The target was a GATA-type domain-containing protein from Pseudomonas, possibly a single domain of it. Its site comprised a helix and the loop that follows, and the binder was a 116-residue nanobody (VHH). All structures and binding outcomes here were computed rather than measured.

Target sequence: MNCYICGVEAEAAYPYDGGERVTCRDCGVYQITDAVLRELGPRQLSLVGMREDLHRQRQIDAKLVADINTETVIWA

Starting nanobody: QLQLVESGGGLVQAGGSMRLSCAASGSSKTIMSGWHRQAPGKQRELVAAIRGRFTNYDDSVKGRFTISRDNTKNTVYLQMNSLKVEDTAVYYCARLESIGGSELYWGQGTQVTVSS

In silico complex, binder last:
Amino acid sequence: MNCYICGVEAEAAYPYDGGERVTCRDCGVYQITDAVLRELGPRQLSLVGMREDLHRQRQIDAKLVADINTETVIWA
Amino acid sequence: QLQLVESGGGLVQAGGSMRLSCAASGSSKTIMSGWHRQAPGKQRELVAAIRGRFTNYDDSVKGRFTISRDNTKNTVYLQMNSLKVEDTAVYYCARLESIGGSELYWGQGTQVTVSS
């Protein structure tokens, strides 16, 4: 499957806790909720904005898997 | 422009308790908050982080410190119990805020000194 942020083939992606956990070589490991996934198609994630948000989450705590949810998502 | 107001630091005896506060001025949605600390001669290290319902703590503070938030006051707290001399450090609040985009803000730092 392809990374939801950048479209590159993901190294891993699997269902996890009400969403998916994705490992992308370029965007890192992140979790994305089913609620956000349901909005994909008519809407797309911002490449630059979403990468920066995940990076900043990791700056606060690199051990918490960065999360994309309806409260944090950045749309194109 | 968002501003952070940190409060609650100071001197406390070992075994005591202290609560740090970090209020954000301005209208924004908080994505994630945390506390880091830096002791003299050491690197800044994570103490606690909160994102939604999820929290994470450094192993050295688990069971003694609690991070929490009050969304009505746009404030994040760090409750520190059973303080040890080793907890002496400058504590920095971190706030990741949604203001037209995701922006990371750090507090000025609050000294916490634990005496034996």

Residues are numbered sequentially along each chain, not by an antibody scheme. The target's helix presented D53, R56, Q57, Q59 and I60, and its loop presented D61, L64, V65, D67, E71 and T72. In the starting design, CDR3 lay against the helix, CDR2 met the loop, and CDR1 touched both. From the binder's framework, H36 hydrogen-bonded to the backbone of target I60 and L46 rested on target D61. Each variant was compared with the baseline, meaning the best design up to that point.

## Variant 1: L96A

Relative to the baseline, L96A in CDR3 seemed to strongly disfavor predicted complex formation. The leucine had rested against target R56 and Q57, and with alanine the nanobody could not be placed reliably. The shorter side chain probably left that stretch of helix uncovered.

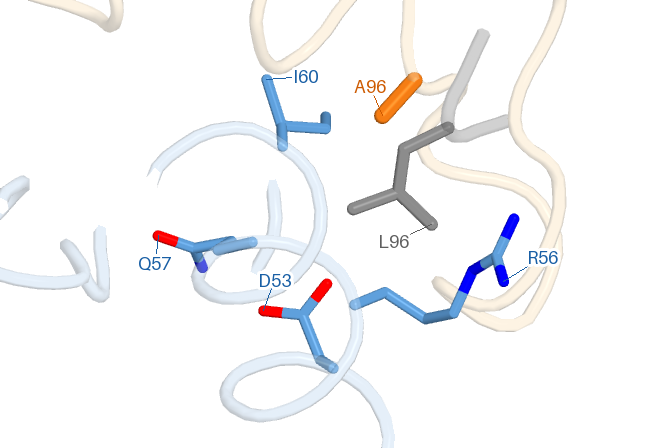
L96A near target D53, R56, Q57 and I60, with the old side chain in gray, the new one in orange and target residues in blue. Throughout, dashed lines are the polar contacts of just the one model drawn; the description keeps to bonds found in a majority of the models.

## Variant 2: N56K

One would expect the CDR2 variant N56K to bind more weakly than the baseline. The asparagine had hydrogen-bonded to target D61 and lain against both D61 and L64. Lysine gave no dependable binding geometry despite the nearby acid, suggesting that a short, well-placed hydrogen bond mattered more than opposite charge.

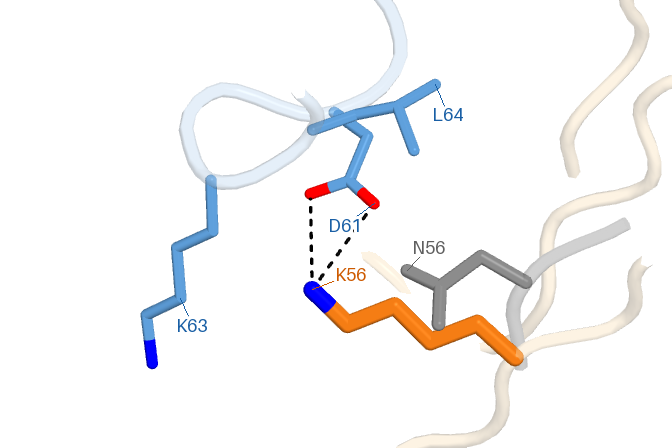
N56K beside target D61, K63 and L64.

## Variant 3: L104W

The predicted effect of L104W, in CDR3, was severely detrimental to binding. Leucine had fitted against target R56, Q59 and I60, whereas the tryptophan variant had no convincing docked arrangement. The rigid indole may have been too large for this part of the helix.

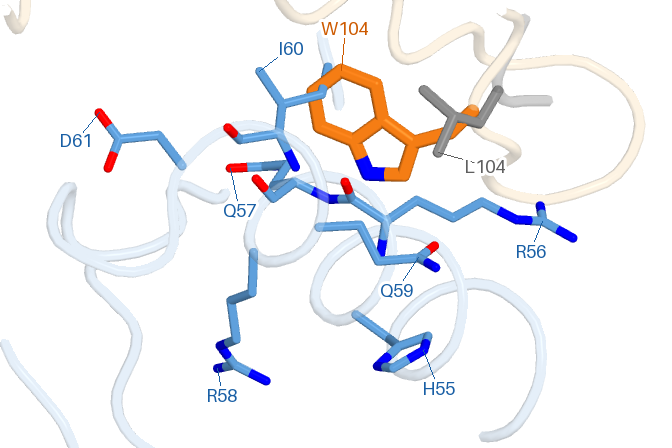
L104W laid onto the baseline's pose, with target residues H55 through D61.

## Variant 4: L96Y

From what the model said, L96Y likely diminished binding. Tyrosine replaced the CDR3 leucine that covered target R56 and Q57, and the binder's placement became uncertain. The penalty was milder than with alanine, so bulk may have helped, though a flat ring apparently could not reproduce leucine's branched fit.

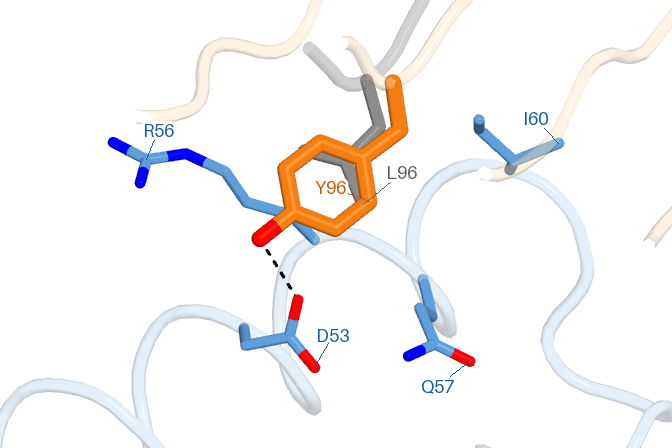
L96Y with target D53, R56, Q57 and I60.

## Variant 5: A49K

Against the baseline, A49K in CDR2 appeared to make the modelled complex much less favorable. The alanine's methyl group had sat directly against target D61, and no trustworthy pose emerged with lysine. A lack of room plausibly outweighed any attraction to the aspartate.

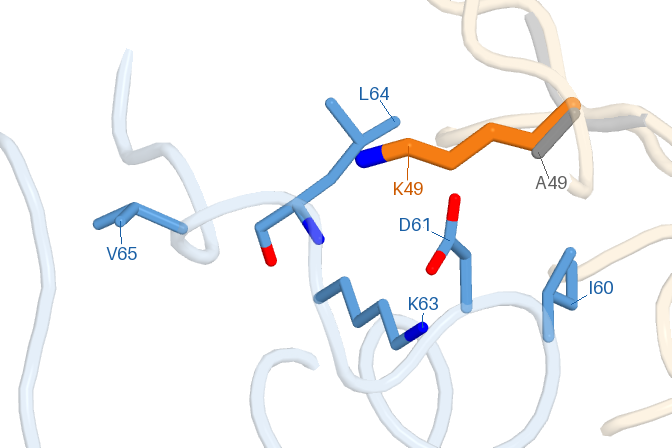
A49K superimposed on the baseline's pose, with target I60, D61, K63, L64 and V65.

## Variant 6: E103H

The CDR3 variant E103H would be expected to bind more tightly, and it became the new baseline. Glutamate had only grazed target R56, and histidine made no lasting contact with the target. The substitution removed a negative charge, but the contacts did not explain the gain.

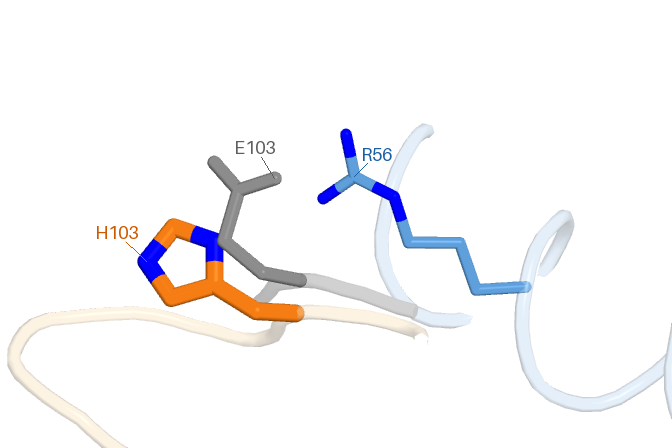
E103H and target R56.

## Variant 7: G34I

The computed effect of G34I, in CDR1, was a large loss of binding. Glycine had been in marginal contact with target I60, and the isoleucine variant could not be docked with confidence. A branched side chain may have crowded I60 or disturbed the nanobody's own packing.

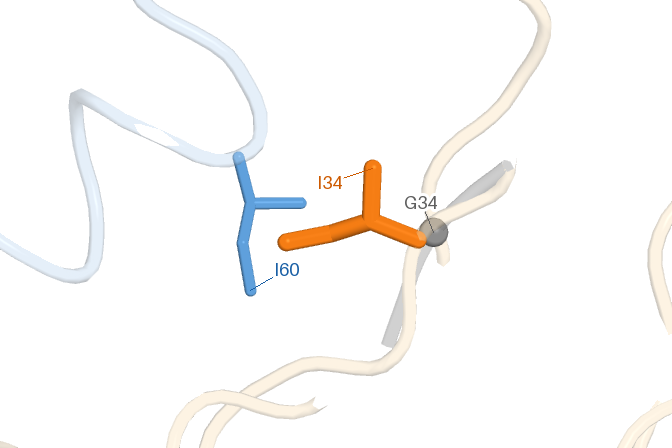
G34I laid onto the baseline's pose, next to target I60.

## Variant 8: F54E

According to the model, F54E in CDR2 likely enhanced binding, and it was carried forward with E103H. Phenylalanine had brushed target D17, while glutamate brushed target Q31, and binder R51 gained a contact with target A66. A polar residue may have suited this peripheral position better, although such faint contacts left the cause uncertain.

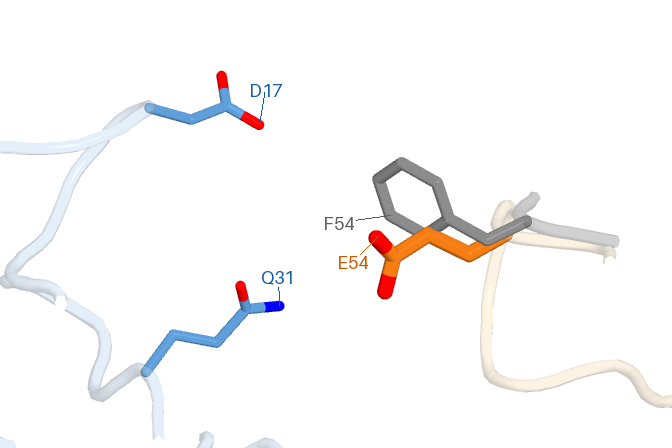
F54E with target D17 and Q31.

## Variant 9: M32Y

Compared with the baseline, M32Y in CDR1 seemed to weigh heavily against complex formation in the prediction. Methionine had nestled among target Q57, I60 and D61, and tyrosine left the binding mode unresolved. A flexible chain could presumably follow this surface where a rigid ring could not.

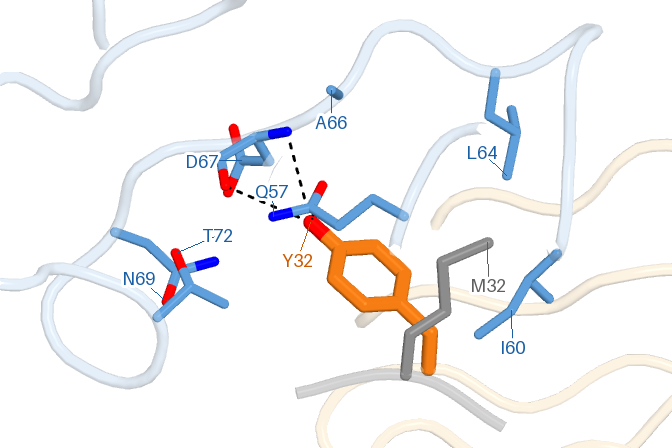
M32Y among target Q57, I60, L64, A66, D67, N69 and T72.

## Variant 10: G34N

One would expect G34N to bind far more weakly than the baseline. Replacing the CDR1 glycine that skimmed target I60 again yielded no reliable complex. Since polar asparagine and nonpolar isoleucine both fared badly, the likely constraint was space or backbone geometry.

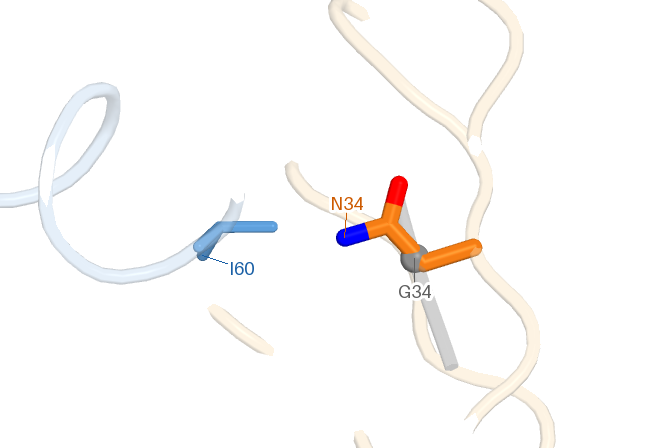
G34N beside target I60.

## Variant 11: S102K

The modelled effect of S102K, in CDR3, was detrimental to binding. Serine had sat against target D53 and hydrogen-bonded to it, while its backbone bonded to target R56. Lysine instead formed a salt bridge with D53, bonded to the backbone of target T72 and lay against target I74.

Elsewhere, binder I31 lost a contact it then had with target Q57, and binder R51 lost target A66. The new interactions apparently did not repay those given up.

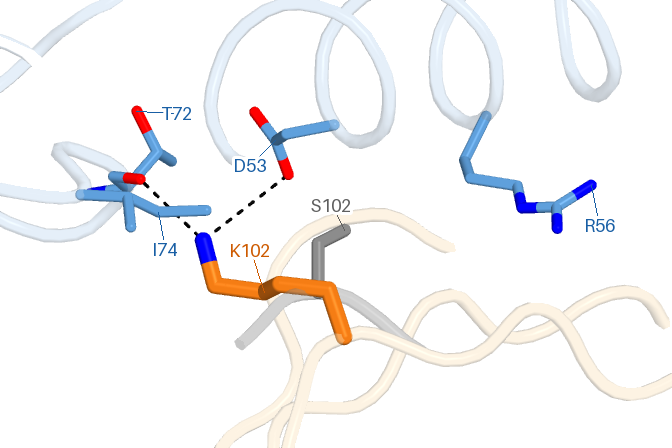
S102K with target D53, R56, T72 and I74.

## Variant 12: A94E

By the model's account, A94E in CDR3 likely diminished binding a great deal. Alanine had pressed against target I60, and the glutamate variant found no well-defined position. A larger, charged group was probably costly to bury against that hydrophobic side chain.

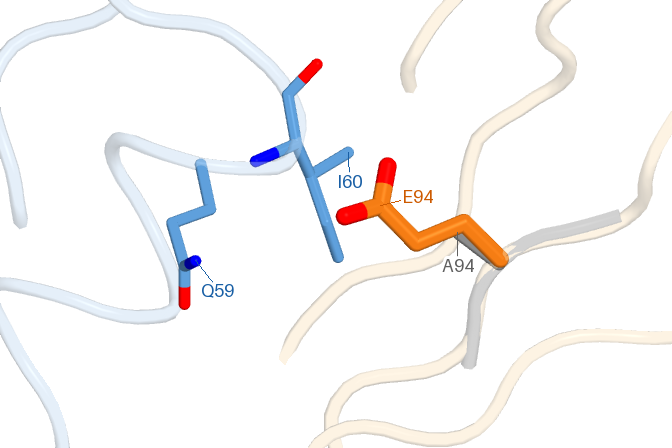
A94E superimposed on the baseline's pose, with target Q59 and I60.

## Variant 13: S33L

S33L in CDR1 seemed to leave predicted complex formation essentially unaffected, and the baseline kept its serine. Both residues made only glancing contact with target I60, suggesting that this side chain contributed little to the interface. Binder E54 gained a contact with target L64, while binder R51 lost its contact with target A66.

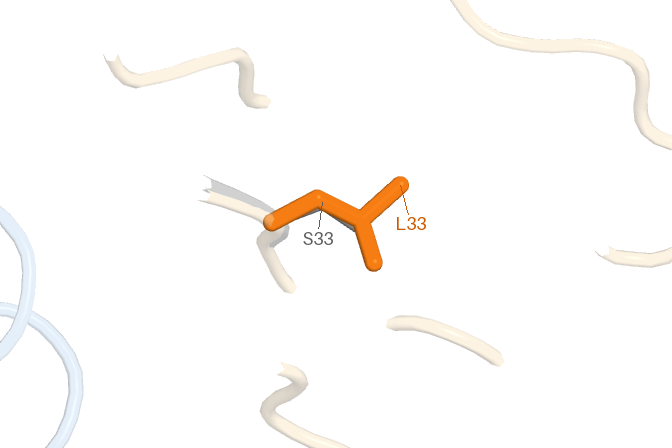
S33L, with no target residue near enough to be drawn.

## Variant 14: M32H

The CDR1 variant M32H would be expected to bind much more weakly than the baseline. Where methionine had touched target Q57, I60 and D61, histidine kept only I60. Binder I31 also parted from target Q57, and binder R51 from target A66 and D67. As with tyrosine, a ring seemed a poor replacement for methionine's pliable chain.

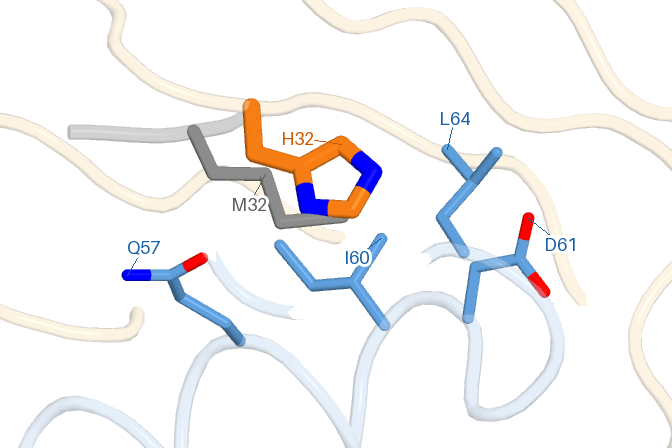
M32H with target Q57, I60, D61 and L64.

## Variant 15: A49D

The effect of A49D, in CDR2, on predicted binding was unfavorable. Aspartate still touched target D61, as alanine had, but brought like charges together. Binder N56 lost its hydrogen bond and packing with D61, and binder R51 lost target A66. Repulsion probably contributed, yet lysine had also fared badly here, which pointed to a need for a small, uncharged residue.

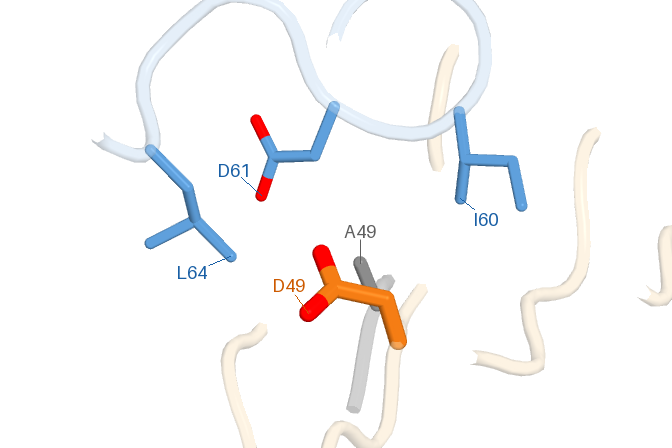
A49D beside target I60, D61 and L64.

## Variant 16: R51T

The model indicated that R51T in CDR2 likely weakened binding. In the baseline, arginine hydrogen-bonded to target Q57 and the backbone of V65, and lay along A66 and D67. Threonine only grazed target L64 and was presumably too short to span helix and loop. A new contact between binder I31 and target D53 did not compensate.

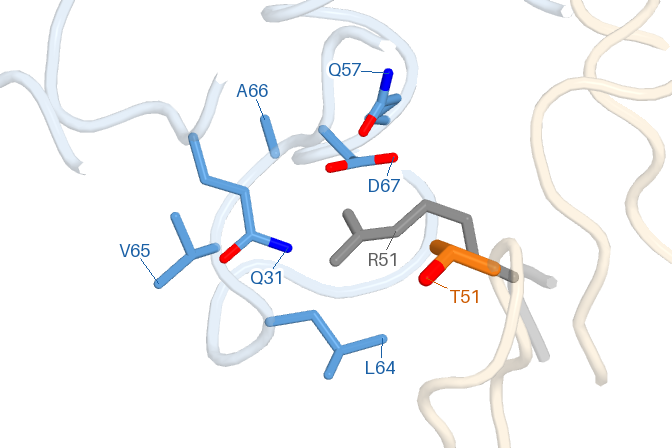
R51T with target Q31, Q57 and L64 through D67.

## Variant 17: S98R

Relative to the baseline, S98R in CDR3 seemed to favor predicted complex formation, and it was kept. Serine had made no persistent target contact. Arginine formed a salt bridge with target D53, hydrogen-bonded to the backbone of T72, and rested on T72 and I74. Binder I31 lost target Q57, and binder R51 lost target A66.

S102K had reached the same target residues with the same losses elsewhere. The likely difference was that S98R recruited an idle position and left binder S102 bonded to D53.

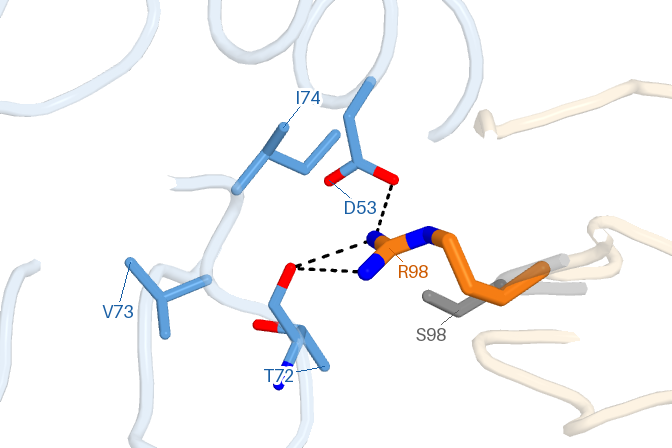
S98R with target D53, T72, V73 and I74.

## The best design and what the target wants

The best design combined E103H, F54E and S98R. Its predicted binding was far better than that of the start, and its interface was modelled with confidence.

Final nanobody: QLQLVESGGGLVQAGGSMRLSCAASGSSKTIMSGWHRQAPGKQRELVAAIRGRETNYDDSVKGRFTISRDNTKNTVYLQMNSLKVEDTAVYYCARLERIGGSHLYWGQGTQVTVSS

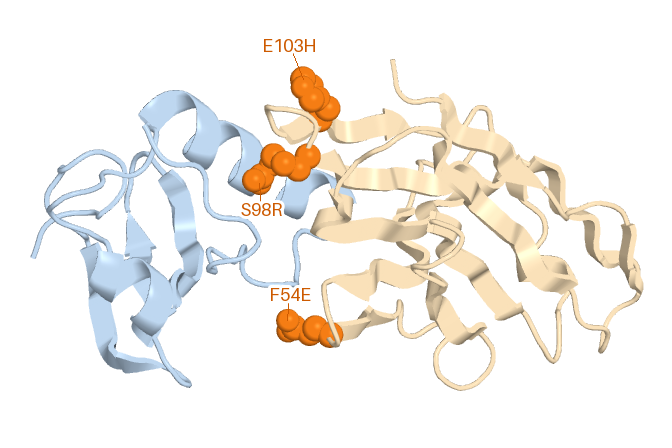
The whole final complex, with the target in pale blue, the binder in pale orange and the side chains that differ from the start as orange spheres.

The predictions favored a close fit around the target's R56 to D61 stretch, with flexible methionine at binder position 32, leucines at 96 and 104, alanines at 49 and 94, and glycine at 34. Around that core they favored well-placed polar groups: binder N56 for target D61, the long R51 for target Q57 and the V65 backbone, and the short S102 together with R98 for target D53. At the margins, H103 and E54 were preferred for unclear reasons, and position 33 tolerated leucine. Binder K29, salt-bridged to target E71 in the final model, was never varied, nor were the contacting residues I31, H36 and L46.

The predictions argued against rings at 32, 96 and 104, shortening 51 or 96, enlarging 34, placing charge at 49 or 94, and trading the hydrogen-bonding residues at 56 and 102 for lysine. Near this target's acidic residues, they favored added positive charge only where it came from a position that had no steady contact to lose.